# Designing a nanobody against a ketosteroid isomerase homolog

Our target is a ketosteroid isomerase homolog from Thiothrix: MMNSIEQTLYETLHGWYEAIHLHDLQTAADMLTPDFRIVEHTEILDKAELLARLEDGMAYGTQTSELVDFNAQSQGDFAWATLRNCEVWTPNDAEPPMDLEFVETVIFQYLDGRWLIAHYHATNTNPLPPPDTEA

Our starting nanobody, numbered sequentially rather than by an antibody scheme, is: QVQLVESGGGLVQAGGSLRLSCAASGSIFSISFNGWYRQAPGKQRELVAAISPNGEIYYADSVKGRFTLSRDNAKNTVYLQMNSLKPEDTAVYYCNVFTFIHYWGQGTQVTVSS

Here is the predicted structure of the unmutated complex.
Amino acid sequence: MMNSIEQTLYETLHGWYEAIHLHDLQTAADMLTPDFRIVEHTEILDKAELLARLEDGMAYGTQTSELVDFNAQSQGDFAWATLRNCEVWTPNDAEPPMDLEFVETVIFQYLDGRWLIAHYHATNTNPLPPPDTEA
Amino acid sequence: QVQLVESGGGLVQAGGSLRLSCAASGSIFSISFNGWYRQAPGKQRELVAAISPNGEIYYADSVKGRFTLSRDNAKNTVYLQMNSLKPEDTAVYYCNVFTFIHYWGQGTQVTVSS
């Protein structure tokens, strides 16, 4: 059972994913802090860079997300959460849909009377490839 | 930053074969969807073949049975073996990696003459 702040943070993240998946990038942008950062593999992207990449990617398929095991804490104007994200990606002309699984850390900041997303990092948790692919 | 470098494109007669390669600057193929898209003049970029992190492989219906995708994680490279090529396969082929966002190579031209 989530408390009031935890529920608000869950709804913020879920709404962010929904905005992205519905191709509403203005809404998605408005849910990020001005100094937003995402860690994506070997890159750290700012808000404008992420939004450009999401706009480019919208042409290639659709996604849905299910956020589970959401756990959040807050202190003052900052909050942090961990969760699992079970995504289904459907490329435009492909079947069957493809499953992606992630564990995520999200940092939130309370600004101008609402919680916004300040930092995002996800790690893919799909099964590893065969052993000869170890680093 | 992720860099994808494609090679192996060129001109080939119908019925011929080509092998495309895509080398990545980091160990990302084991943690992402990756594969190949193509774009013919005046058409949208379309998925050709992809492999998931857990090794599941998809092919577009138009290439199934003729193209084979493979991945060598030790070399950080994915390959597309294209056999029985048709003029309709003429396109720029792009290596792609997808996790949360898409990463693209520069593209390599494949031209199949009749």

All structures and binding effects here are computed, not measured, and may be mistaken.

## 1. F33L and F98K

We begin with two binder phenylalanines. Phe33 in CDR1 rests against the target's Trp89, Met98, Asp99 and Leu100, and Phe98 in CDR3 shares Trp89 and Leu100. In the prediction, F33L with F98K appears to boost binding greatly, and we keep both.

Leu33 retains the hydrophobic contacts. Lys98 still lies against the target's Trp89, but adds a salt bridge to Glu87 and a hydrogen bond to Gln63. Lysine probably satisfies polar partners that phenylalanine cannot, though we can't divide the credit between the mutations.

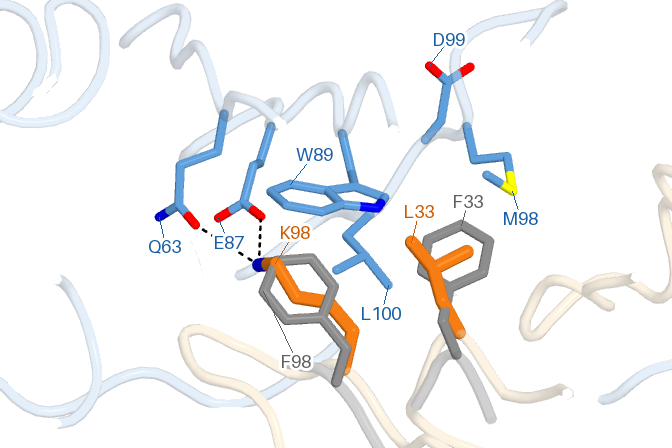
F33L and F98K, old side chains gray and new ones orange, with target residues including Gln63, Glu87 and Trp89 in blue. Each close-up shows one of several predicted models, with close polar atoms joined by dashes; the text goes by what most predictions agree on, which may be fewer bonds.

## 2. Y58R and H102Y

Tyr58 in CDR2 leans on the target's loop around Glu95, while the binder's His102 touches target Gly57 and Trp89 and makes a backbone hydrogen bond to Arg53. Y58R and H102Y render the binder far less potent in the model, so we drop them.

Tyr102 hydrogen-bonds to target Trp89 but loses the Arg53 bond, and Arg58 lets go of target Ala94 and Glu95. Those losses may outweigh the gain.

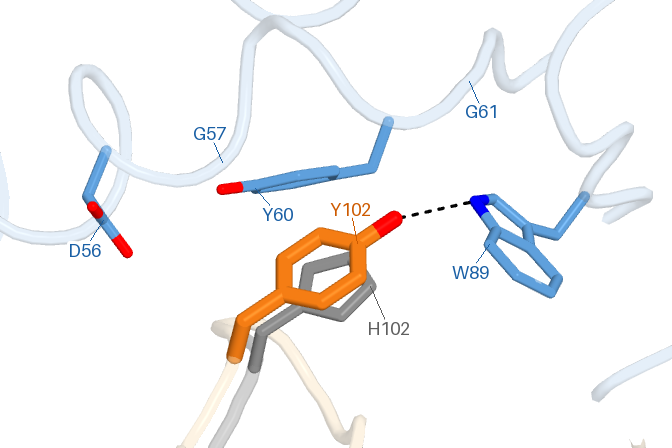
H102Y beside target Gly57, Tyr60 and Trp89.

## 3. I28V and I31S

Both CDR1 isoleucines touch the target's His41, and Ile31 also meets its Asn124. Given I28V and I31S, we expect the variant to roughly equal the best design so far, which stays.

Contact with His41 fades, while Ser31 preserves the backbone bond to Asn124. This hydrophobic contact with His41 seems dispensable.

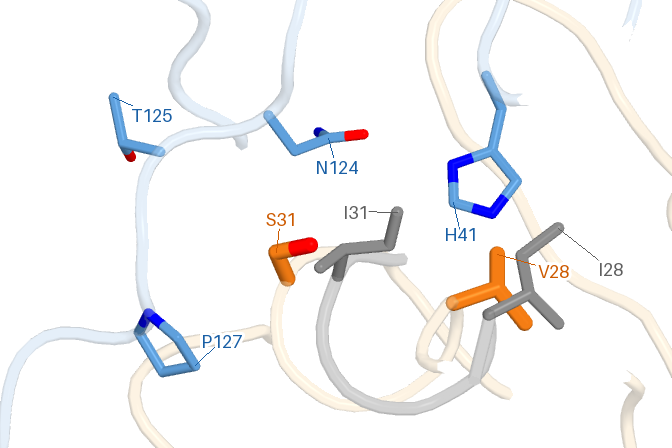
I28V and I31S near target His41 and Asn124.

## 4. F100Y and I101L

In CDR3, Phe100 nestles among the target's Trp16, Tyr17, Ile38, Leu50, Leu54 and Tyr120, and Ile101 touches its Glu40 and Arg53. What F100Y and I101L do to predicted binding is weaken it, and neither stays.

Tyr100 trades target Trp16 and both leucines for Glu40 and Phe102, while Leu101 keeps only Arg53. Perhaps a hydroxyl sits poorly in this oily pocket.

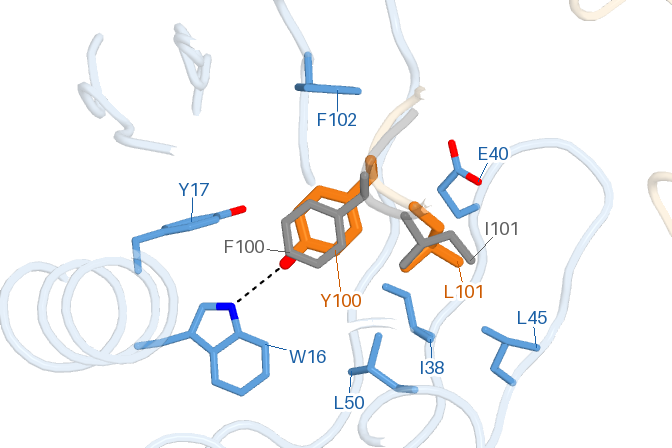
F100Y and I101L with target Trp16, Tyr17, Ile38 and Glu40.

## 5. N54G and H102D

Asn54 in CDR2 just grazes target Pro127, and the binder's His102, remember, reaches target Trp89. With N54G and H102D, the variant is predicted to bind less tightly than the best design so far.

Gly54 has no lasting contact, Asp102 loses Trp89, and the binder's Lys98 loses its salt bridge. A nearby acid may compete for that lysine.

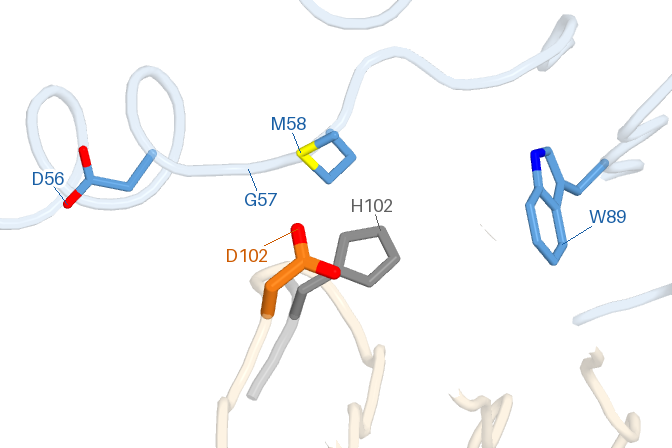
H102D near target Asp56, Gly57 and Trp89.

## 6. I28L and I101T

Now we make I28L, against target His41, and I101T, against target Glu40 and Arg53. The computed outcome is a decline in binding.

Leu28 still touches His41, and Thr101 gains a hydrogen bond to Glu40. But the binder's Leu33 slips off target Trp89, and its Ala50 off target Met98, so the new bond may not repay the lost packing.

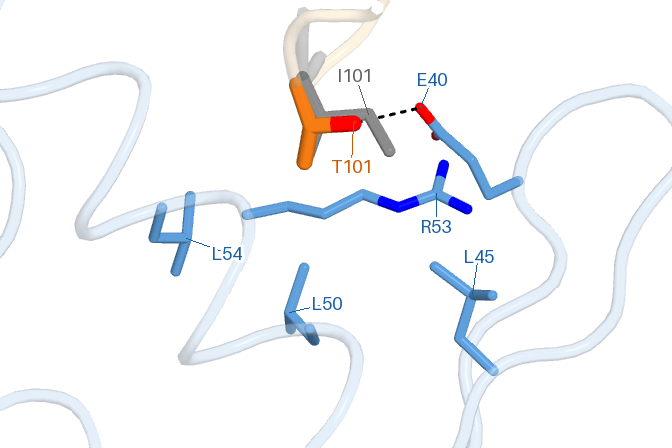
I101T beside target Glu40 and Arg53.

## 7. I28Y and N54F

What about aromatic rings at the binder's Ile28, on target His41, and Asn54, at the edge of target Pro127? By the calculation, I28Y with N54F appears neutral, and we leave both behind.

Tyr28 keeps His41, and Phe54 settles against target Asp99 and Pro127. Extra contact here seems to buy little.

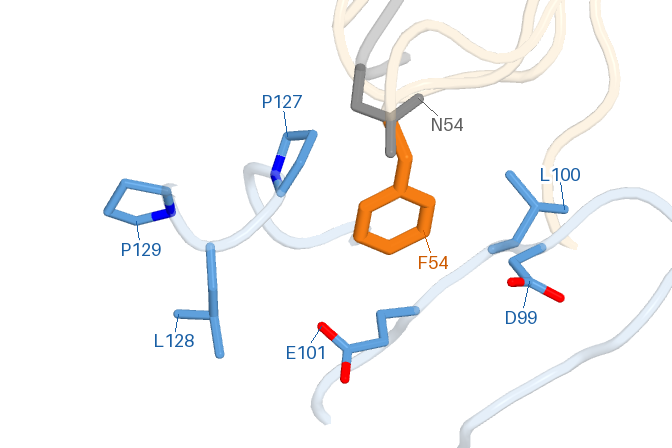
N54F near target Asp99 and Pro127.

## 8. S30N and T99S

Ser30 in CDR1 brushes target Leu128, and Thr99 in CDR3 hydrogen-bonds to target Glu40. S30N and T99S leave the binder's predicted potency about the same, so we don't adopt them.

Asn30 finds no stable partner. Ser99 keeps the Glu40 bond, presumably because either hydroxyl can supply it.

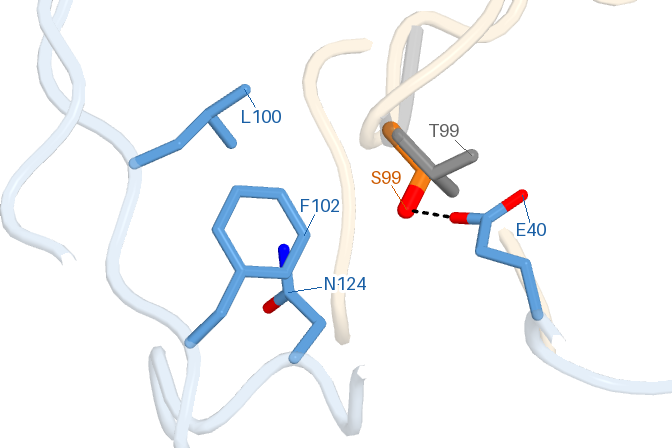
T99S with target Glu40 and Asn124.

## 9. K98V and Y103H

The binder's Lys98 engages target Gln63, Glu87 and Trp89, and its Tyr103 hydrogen-bonds to target Glu40. Given K98V and Y103H, the variant is expected to fall far short of the best design so far.

His103 bonds to target Glu40, Glu43 and Arg53, but Val98 holds on to nothing. Replacing a long, charged side chain with a short, nonpolar one is the likelier cause.

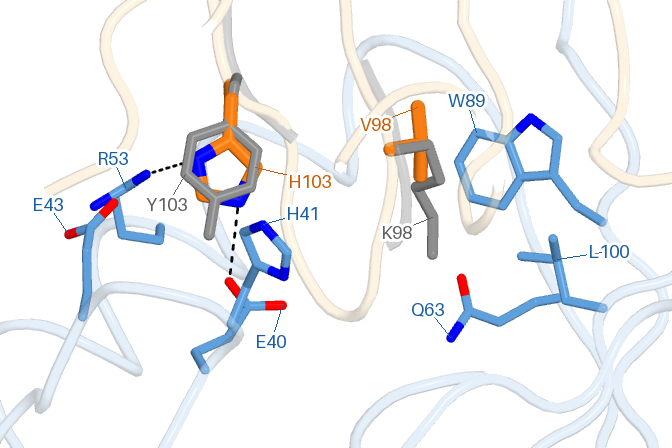
K98V and Y103H with target Glu40, Glu43, Gln63 and Trp89.

## 10. L33Y and K98H

The binder's Leu33 covers target Trp89, Met98 and Leu100, beside the salt bridge from Lys98. What L33Y and K98H do to modelled binding is weaken it sharply.

Tyr33 gives up Trp89 and bonds to the backbone of target Asp99. His98 hydrogen-bonds to target Glu87 but misses Gln63. Histidine, being mostly uncharged, probably cannot stand in for lysine.

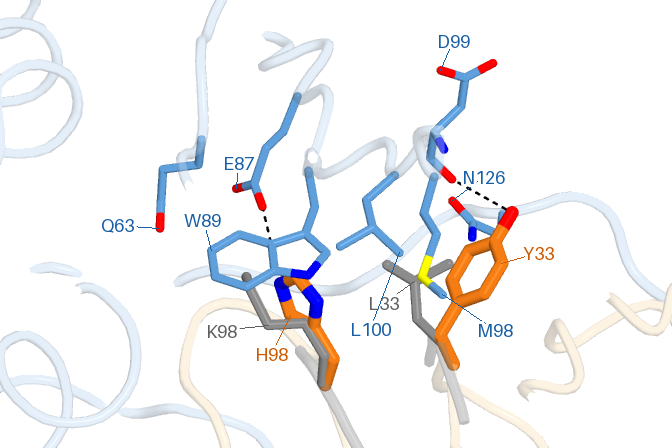
L33Y and K98H near target Glu87, Trp89 and Asp99.

## 11. F29L and L33I

In CDR1, Phe29 has no persistent target contact, while Leu33 sits on the target's hydrophobic patch around Trp89. The F29L and L33I variant is predicted to bind more tightly, and it becomes the best design so far.

Ile33 touches the same residues, and Leu29 still touches none. Elsewhere, the binder's Val2 gains a backbone bond to target Glu43, and its Tyr103 meets target Arg53. The loop may settle differently, but contacts at the mutated positions don't explain the gain.

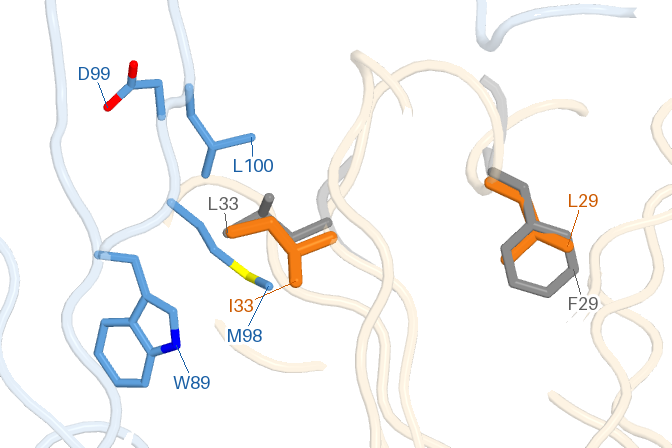
F29L and L33I with target Trp89, Met98 and Leu100.

## 12. Y58F and T99V

Next we remove two binder hydroxyls, with Y58F, beside target Ala94 and Glu95, and T99V, at the hydrogen bond to target Glu40. The predicted outcome is essentially no change, and we keep neither.

Phe58 lies on target Glu95 and Met98, and Val99 on target Glu40 and Phe102. Packing may compensate for the missing bond.

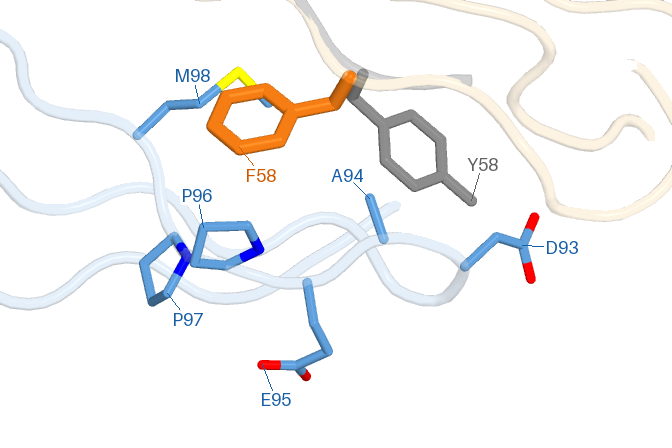
Y58F alongside target Ala94, Glu95 and Met98.

## 13. S30R and K98H

The binder's Ser30 now touches target Pro129, and its Lys98 still holds target Gln63, Glu87 and Trp89. In the model, S30R with K98H appears to compromise binding severely.

Arg30 has no lasting contact, and His98 retains only Trp89. Every variant that removes this lysine suffers heavily, which points to its polar contacts, although each carries a second mutation.

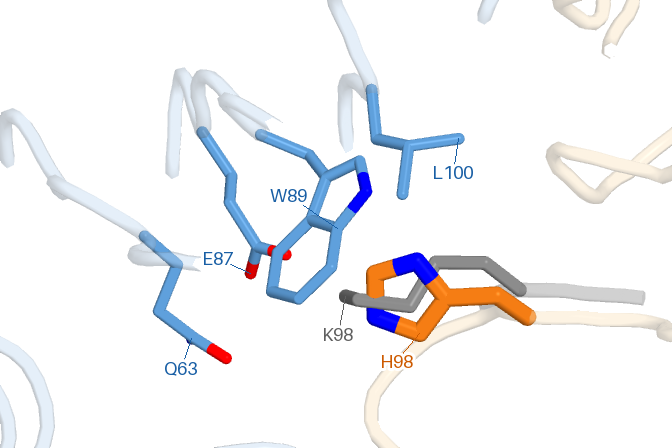
K98H with target Gln63, Glu87 and Trp89.

## 14. I31E and T99S

The binder's Ile31 lies against target Asn124, bonding through its backbone, and its Thr99 bonds to target Glu40. I31E and T99S render the binder more potent in the prediction, and we carry both forward.

Glu31 keeps Asn124 and reaches target Asn126, while Ser99 bonds to target Glu40, His41 and Asn124. Polar side chains plausibly suit this polar surface. Since T99S was neutral alongside S30N, the gain may depend on Glu31 or on the combination.

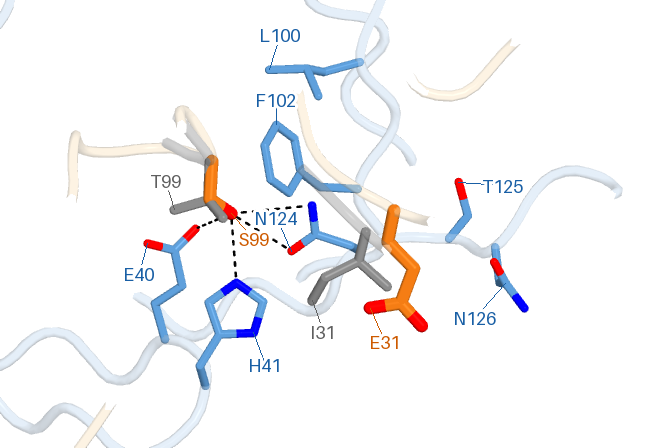
I31E and T99S near target Glu40, His41, Asn124 and Asn126.

## 15. G55L and Y103R

Gly55 in CDR2 has no regular partner, while Tyr103 in CDR3 bonds to target Glu40 and rests on His41 and Glu43. With G55L and Y103R, we predict looser binding than for the best design so far.

Leu55 reaches target Pro129 and Thr133. Arg103 forms salt bridges with Glu40 and Glu43, yet approaches the target's positive Arg53. That repulsion, or losing a flexible glycine, could explain the decline.

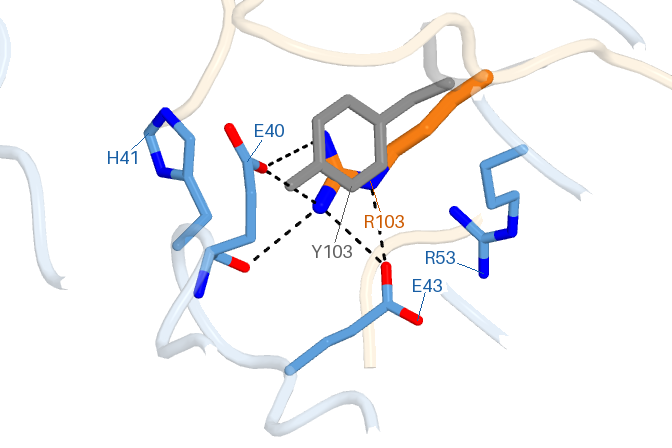
Y103R among target Glu40, His41, Glu43 and Arg53.

## 16. N54S and I57V

In CDR2, Asn54 skims target Pro130, and Ile57 has no consistent contact. Given N54S and I57V, we expect binding to about match the best design so far, which we retain.

Neither new residue engages the target, which probably explains the indifference.

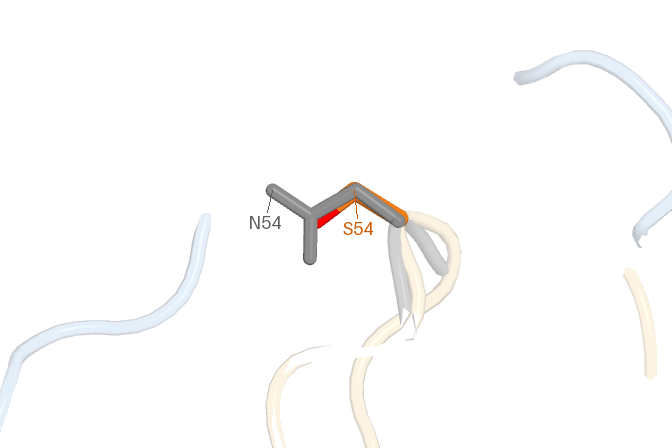
N54S, with no target residue close enough to draw.

## 17. I33L and E56S

The binder's Ile33 covers target Trp89, Met98 and Leu100, and its Glu56 scarcely reaches target Pro97. What I33L and E56S do to predicted binding is leave it much as it is, so neither is adopted.

Leu33 covers the same patch, and Ser56 has no stable contact. Leucine and isoleucine look interchangeable here, which cautions against crediting L33I alone for the earlier gain.

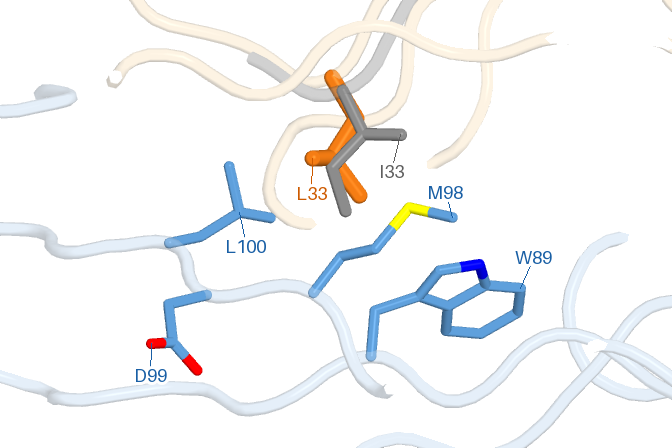
I33L against target Trp89, Met98 and Leu100.

## What this target wants

Our best design overall is variant 14, predicted to bind far better than the start. It carries F29L, I31E, F33I, F98K and T99S: QVQLVESGGGLVQAGGSLRLSCAASGSILSESINGWYRQAPGKQRELVAAISPNGEIYYADSVKGRFTLSRDNAKNTVYLQMNSLKPEDTAVYYCNVKSFIHYWGQGTQVTVSS

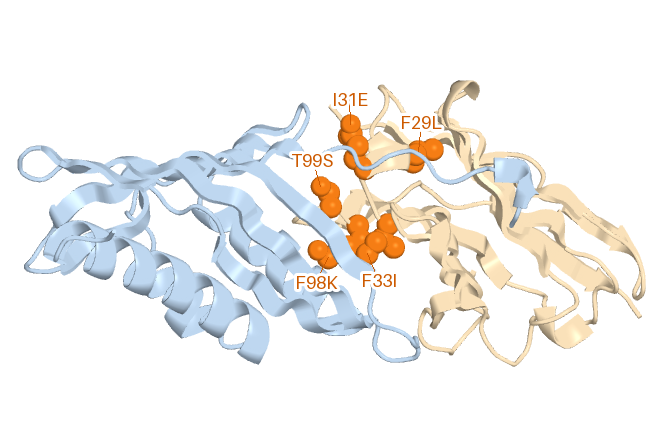
The final complex, target pale blue and binder pale orange, with side chains that differ from the start as orange spheres.

The predictions favor an interface centered on CDR3. Above all, they favor lysine at binder position 98, lying along the target's Trp89 and reaching its Glu87 and Gln63. They also favor keeping the binder's Phe100 in its hydrophobic pocket, Ile101 against target Arg53, His102 against target Trp89, and Tyr103 bonded to target Glu40.

Around that core, they favor leucine or isoleucine at binder position 33, an aromatic ring at 58, and Glu31 with Ser99 near target Asn124. Leu29 comes along without a clear role, and positions 28, 30 and 54 show little to gain.

Because the mutations come in pairs, our warnings are inferences. The predictions argue against replacing the binder's Lys98, adding polarity at 100 or 101, putting tyrosine or aspartate at 102, and bringing positive charge near the target's Arg53. Throughout, a new hydrogen bond or salt bridge has to be weighed against the contacts it displaces.